# Side-chain changes in a minibinder against an EthD domain

The target, an EthD domain-containing protein from Flavobacteriaceae, presents a site of mixed chemistry. Phenylalanines and aliphatic side chains lie beside an alanine-rich helical stretch, while an adjoining loop displays asparagine, glutamine and backbone groups that can hydrogen-bond with water. A binder has to fit these different surfaces within a single fold.

Target sequence: MIKLTVLYPNNADVKFDKEYYTKQHSQLLSELLGDAIVASDVNFGLTGATPYIAAPYVVIANLTFASLDSFEKSFGANAAAILADLPNFTNAQPLVQISEVV

Starting minibinder, 83 residues: SSPRDRFILSFLKTIVDLYLAFFPHATAEKFAKFLLDLVRVLKGKGIKIFLIKALIEYAKEALENRFGVSGEEMKREAEALLN

Folding the sequences together gives this model.
Amino acid sequence: MIKLTVLYPNNADVKFDKEYYTKQHSQLLSELLGDAIVASDVNFGLTGATPYIAAPYVVIANLTFASLDSFEKSFGANAAAILADLPNFTNAQPLVQISEVV
Amino acid sequence: SSPRDRFILSFLKTIVDLYLAFFPHATAEKFAKFLLDLVRVLKGKGIKIFLIKALIEYAKEALENRFGVSGEEMKREAEALLN
Repeated sequence: MIKLTVLYPNNADVKFDKEYYTKQHSQLLSELLGDAIVASDVNFGLTGATPYIAAPYVVIANLTFASLDSFEKSFGANAAAILADLPNFTNAQPLVQISEVV
Repeated sequence: SSPRDRFILSFLKTIVDLYLAFFPHATAEKFAKFLLDLVRVLKGKGIKIFLIKALIEYAKEALENRFGVSGEEMKREAEALLN
């Protein structure tokens, strides 16, 4: 299995609409990718390593797919629509990583 | 160009960069299809035409740099969607 991790950096200027993300963006992902998503989770940053350090990411989102081929066929076919939705909930430029789940 | 327009264009370029990062094995044809789809979505969202044209030029350069082929046909097709 493979996991797409999307990390939205935290800084003084970041804006992230959590309600839009959990409702409208989540619905869009379900409509476009639903059958291909094996698992997903969304994590809102609380703190860094100690409670006195700001979380380095305001949001970390994970999507798990059965394979790279499944990811390409589902997310790749819908990438324009998915990525064009980002400005509706954030001004952050996300970092992305694709990982093998062991 | 306004500060908002510069921010929007920067974010649009990031979308193109993210596609190339997500799909390191994409062909030039898949990239071109992605761009045409993106232009349709952005036009439907009411993004200013001059910003979409600037994005098309950025994507043409990205295609040529990544794949070593001419991006002129993709540019013509993408700009035709704006008429």

Nothing here was measured at the bench: all structures and effects on binding are a model's predictions. Each variant is made from the best design so far, called the incumbent, and is compared with it.

## Helix 1 and the following loop

F7L, in binder helix 1, ranks about level with the starting design, which remains the incumbent. F7 rests against target N91, whereas the leucine finds no lasting partner. The contact between the ring and this loop residue therefore seems to contribute little.

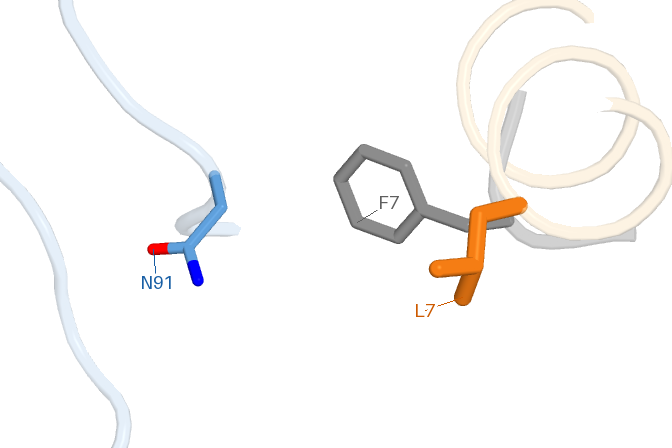
F7L beside target N91, with the old side chain in gray, the new one in orange and target residues in blue. Throughout, dashed lines are the polar contacts of just the one model drawn; only those that persist from model to model count as bonds in the text.

With F23R, in the loop after helix 1, the modelled interface deteriorates sharply, and F23 stays. The phenylalanine covers target F71, E72, F75 and G76, but the arginine variant cannot be placed reliably on the target. Although E72 could in principle pair with arginine, the patch is mostly nonpolar and probably accommodates a charge poorly.

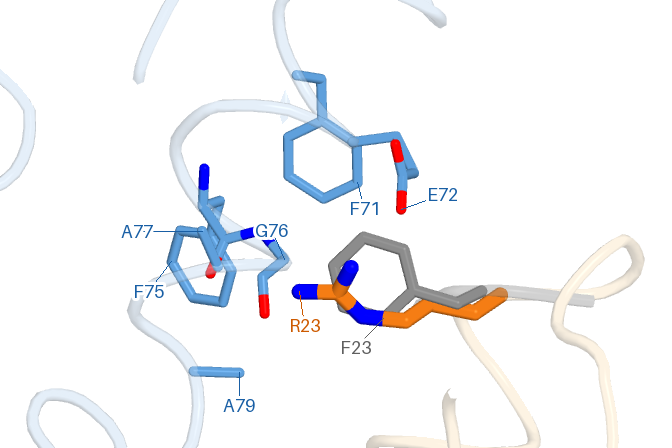
F23R, laid onto the incumbent's pose, with target F71, E72, F75, G76, A77 and A79.

Y19R, in helix 1, is predicted to bind far more weakly and is dropped. Y19 lies against target A79, while the variant has no dependable binding position from which to read contacts. An alanine methyl group can support an aromatic ring but offers nothing to a charge, which may account for the loss.

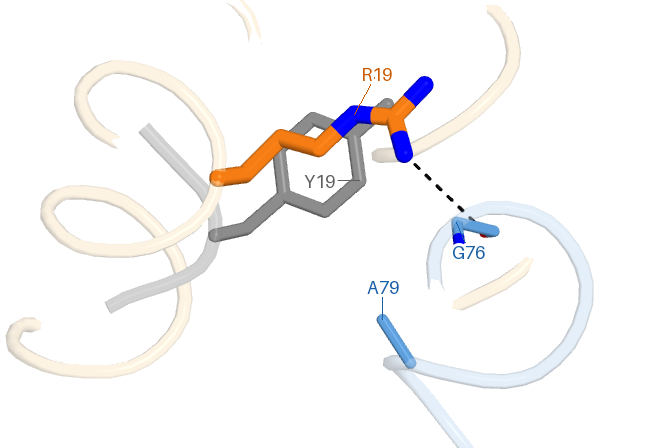
Y19R with target G76 and A79.

F22I, in helix 1, ranks far better and becomes the incumbent. F22 contacts target L4, F71, F75, L83 and V96. The isoleucine keeps F71, F75 and V96, and binder F34 now reaches target L83. A smaller, branched hydrophobe may let the binder settle more comfortably against this nonpolar patch, even though the residue itself touches less of it.

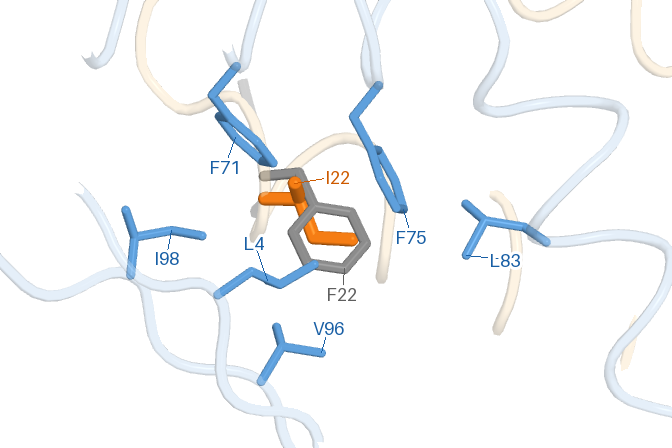
F22I among target L4, F71, F75, L83, V96 and I98.

With T14G, in the middle of helix 1, the modelled interface improves greatly, and the change is carried forward. T14 leans on target Q93 and hydrogen-bonds to it, whereas glycine only grazes it. In exchange, the backbone of binder F11 bonds to Q93, and binder V41 meets target A84. Glycine usually costs helix stability, but here removing the side chain plausibly allows a closer approach.

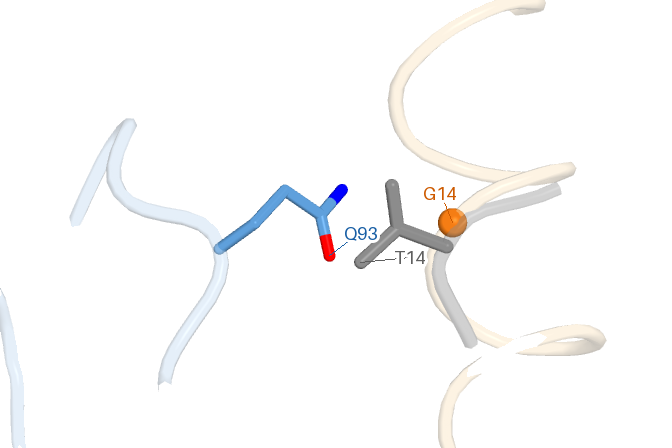
T14G beside target Q93.

## The surface around target L83 and A84

K45Q, in binder helix 2, is predicted to be harmless but brings no gain, so K45 remains. The lysine lies against target A84, and the glutamine only brushes A84 and N88. Neither the positive charge nor the closer contact appears important.

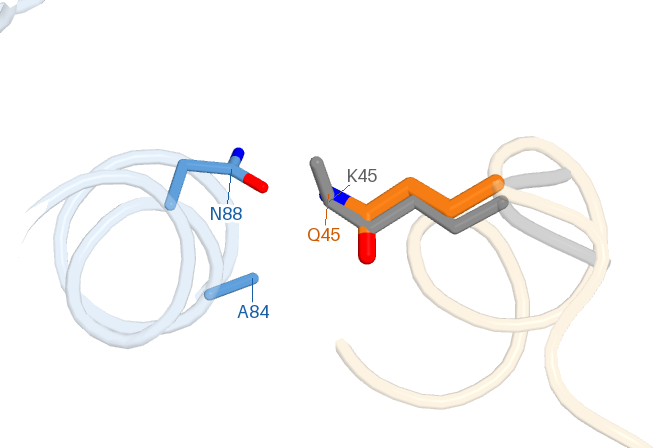
K45Q with target A84 and N88.

L18T, in helix 1, is inferior by the score and is not kept. Leucine spans target L83, P94 and V96, while threonine retains only L83. The shorter, more polar side chain probably leaves part of this hydrophobic surface uncovered.

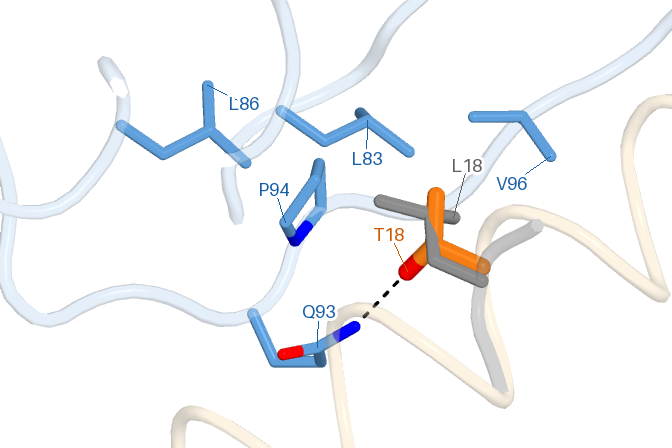
L18T with target L83, L86, Q93, P94 and V96.

F34L, in helix 2, ranks far worse, and the incumbent stands. Both residues contact target A79 and A80, but leucine does not reach L83, and binder V41 also loses target A84. The ring's extra reach may help seat helix 2, since hydrophobic character alone does not replace it.

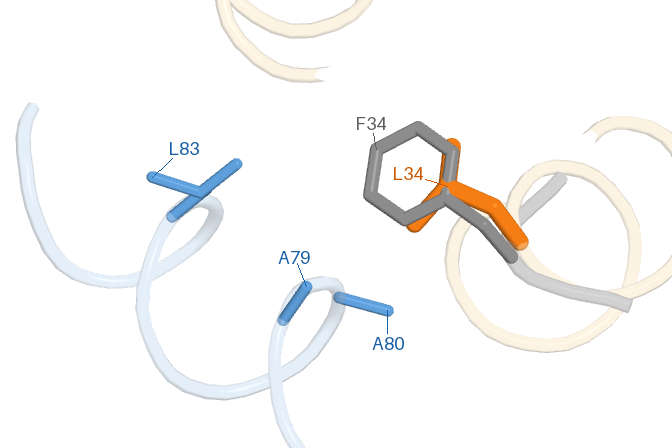
F34L with target A79, A80 and L83.

L38Q, one turn along helix 2, is predicted to be very harmful and is discarded. L38 makes only glancing contact with target A80 and A84, yet the variant yields no trustworthy arrangement of the complex. Such light contacts do not explain so large an effect. Glutamine may be costly to bury there, or it may disturb the binder's own core.

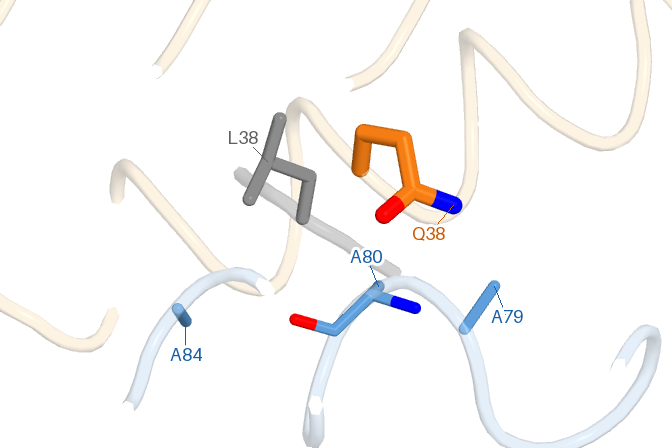
L38Q with target A79, A80 and A84.

## Positions facing the target loop and along helix 2

F11W, in helix 1, is predicted to bind more weakly and is set aside. F11 contacts target L86, P87, N91 and Q93, and its backbone bonds to Q93. Tryptophan keeps only L86 and P87, while binder F34 and V41 lose target L83 and A84, respectively. These distant losses suggest that the larger ring shifts the binder on the site.

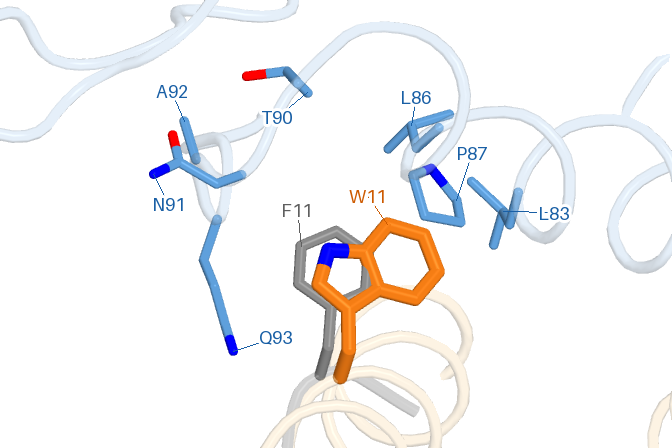
F11W with target L83, L86, P87, T90, N91, A92 and Q93.

F11Q, at the same position, is superior by the score and becomes the incumbent. Of the phenylalanine's partners, glutamine keeps only target P87, but it adds a hydrogen bond to the backbone of target T90. The backbone bond to target Q93 now comes from binder G14, and binder I15 gains target P87, although binder V41 loses target A84. A flexible hydrogen-bond donor seems to suit this loop better than a rigid ring.

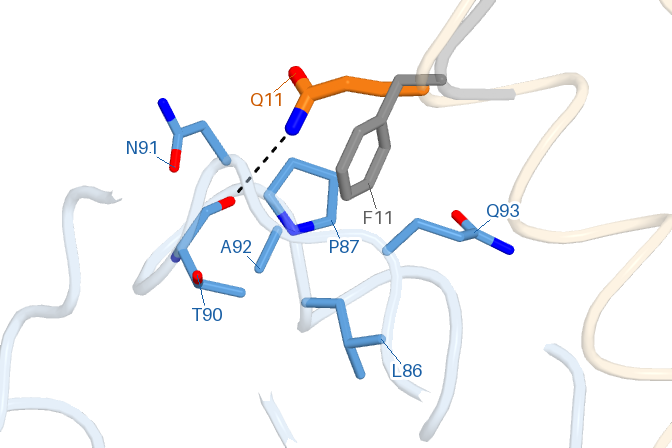
F11Q with target L86, P87, T90, N91, A92 and Q93.

With L38F, in helix 2, the modelled interface is about as good as before, so L38 is retained. The ring sits against target A84, which leucine only skims. Taken with L38Q, this suggests that nonpolar character matters more here than exact size.

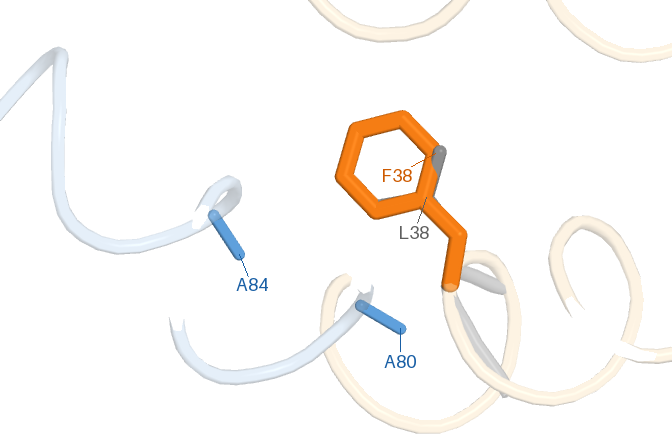
L38F with target A80 and A84.

Q11R ranks alongside the incumbent and does not replace it. Arginine hydrogen-bonds to the target backbone at A92 as well as T90, and lies against N91 instead of P87. Binder F7 meanwhile loses target N91. Either flexible donor appears to satisfy the loop, and the added bond brings no net benefit.

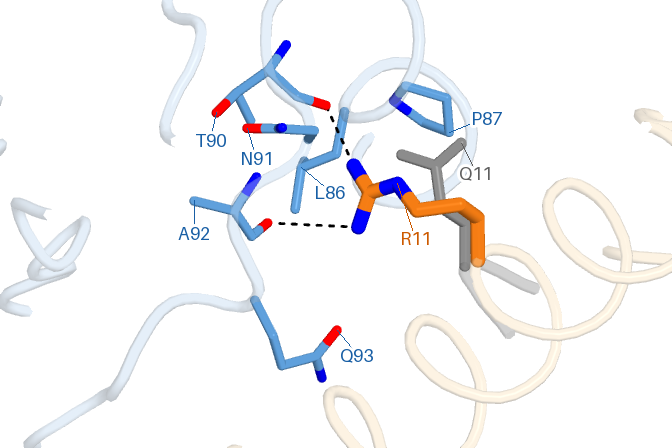
Q11R with target L86, P87, T90, N91, A92 and Q93.

L36K, in helix 2, is predicted to be neutral and is not adopted. Neither residue has a persistent contact with the target. The variant does lose the contact of binder F7 with target N91 and the bond from binder Q11 to target T90, which cautions against crediting that bond alone for the gain from F11Q.

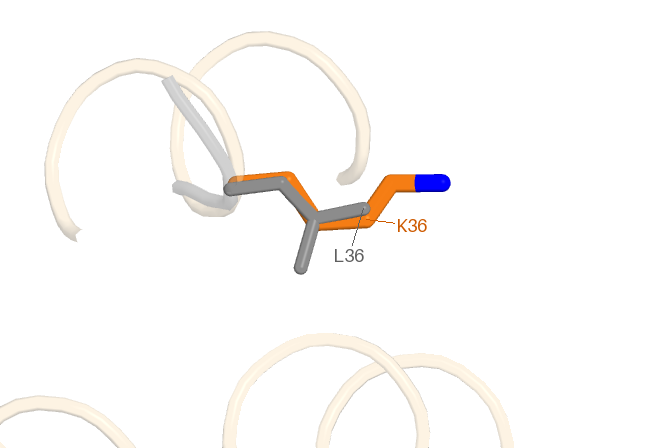
L36K, with no target residue near enough to be drawn.

F7Y, in helix 1, is equivalent by the score, and F7 stays. Tyrosine touches target N91 more lightly than phenylalanine does. As with F7L, weakening this contact has no evident cost.

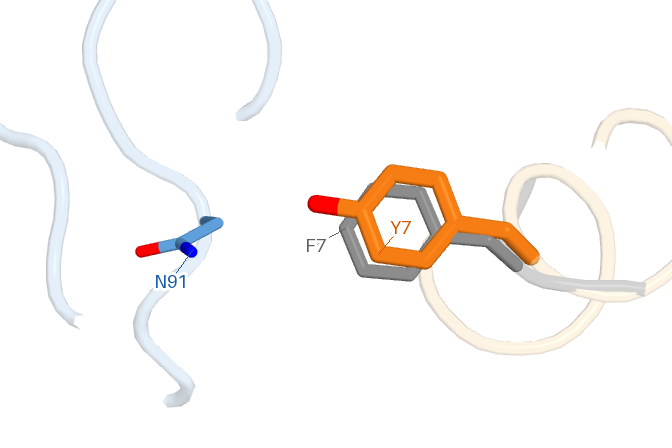
F7Y beside target N91.

## The target's helical face

I15L, in binder helix 1, is predicted to bind about as tightly as the incumbent, which is kept. Isoleucine contacts target L83 and P87, and leucine only L83. Binder I22, which also reaches L83 in the current incumbent, loses that contact. The position apparently accepts either branching pattern in a hydrophobe of this size.

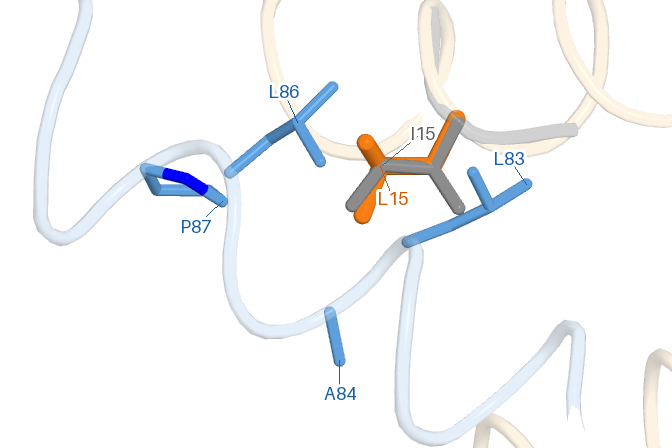
I15L with target L83, A84, L86 and P87.

V41I, in helix 2, leaves the ranking essentially unchanged and is not carried forward. Valine is in marginal contact with target A81 and A84, whereas isoleucine rests on A80 and A81. Binder K45 loses target A84, so the gain and the loss may offset each other.

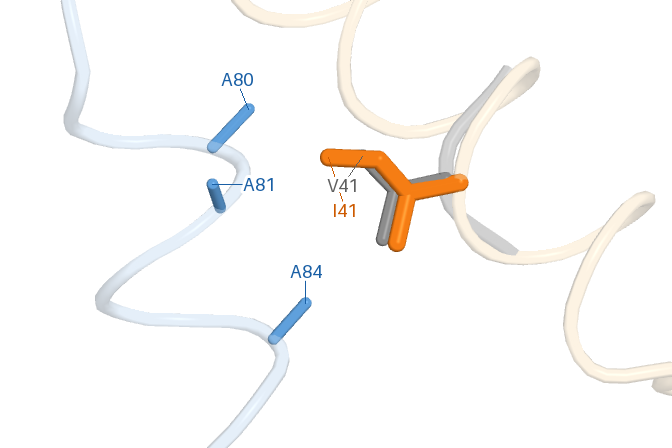
V41I with target A80, A81 and A84.

F23L, in the loop after helix 1, is predicted to be harmless, with no advantage over the incumbent's F23, which stays. Leucine covers the same target residues, F71, E72, F75 and G76. Nearby, binder L18 exchanges target V96 for Q93, and binder I22 loses target L83. Set beside F23R, the result suggests a need for a hydrophobic residue, though not necessarily an aromatic one.

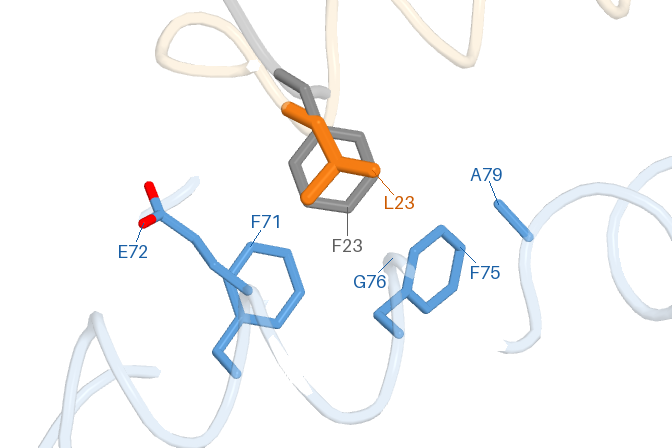
F23L with target F71, E72, F75, G76 and A79.

## The whole interface

The best design overall is F11Q/T14G/F22I. It ranks far better than the starting design, and its interface is predicted with confidence.

Final sequence: SSPRDRFILSQLKGIVDLYLAIFPHATAEKFAKFLLDLVRVLKGKGIKIFLIKALIEYAKEALENRFGVSGEEMKREAEALLN

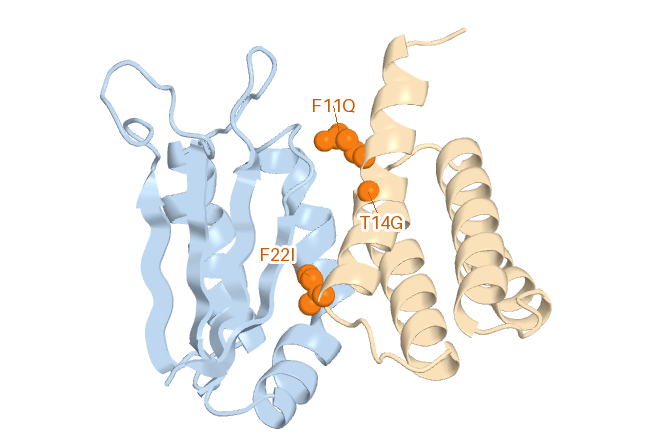
The final complex, with the target in pale blue, the binder in pale orange and the side chains that differ from the start as orange spheres.

The predictions favor a hydrophobic binder face over target F71, F75, L83 and V96, with side-chain size matched to each position. On the binder, isoleucine is much preferred to phenylalanine at 22, phenylalanine is much preferred to leucine at 34, and leucine is preferred to threonine at 18. Y19, isoleucine or leucine at 15, and phenylalanine or leucine at 23 and 38 complete this face. Arginine at 19 or 23 and glutamine at 38 are predicted to be very harmful and are best avoided.

Opposite the target loop from T90 to Q93, the predictions favor room and hydrogen bonding. That means glycine at binder position 14 and a flexible donor, glutamine or arginine, at 11, where aromatic rings fare worse, especially tryptophan. Binder positions 7, 36, 41 and 45 tolerate the changes tried, with no predicted gain from any of them.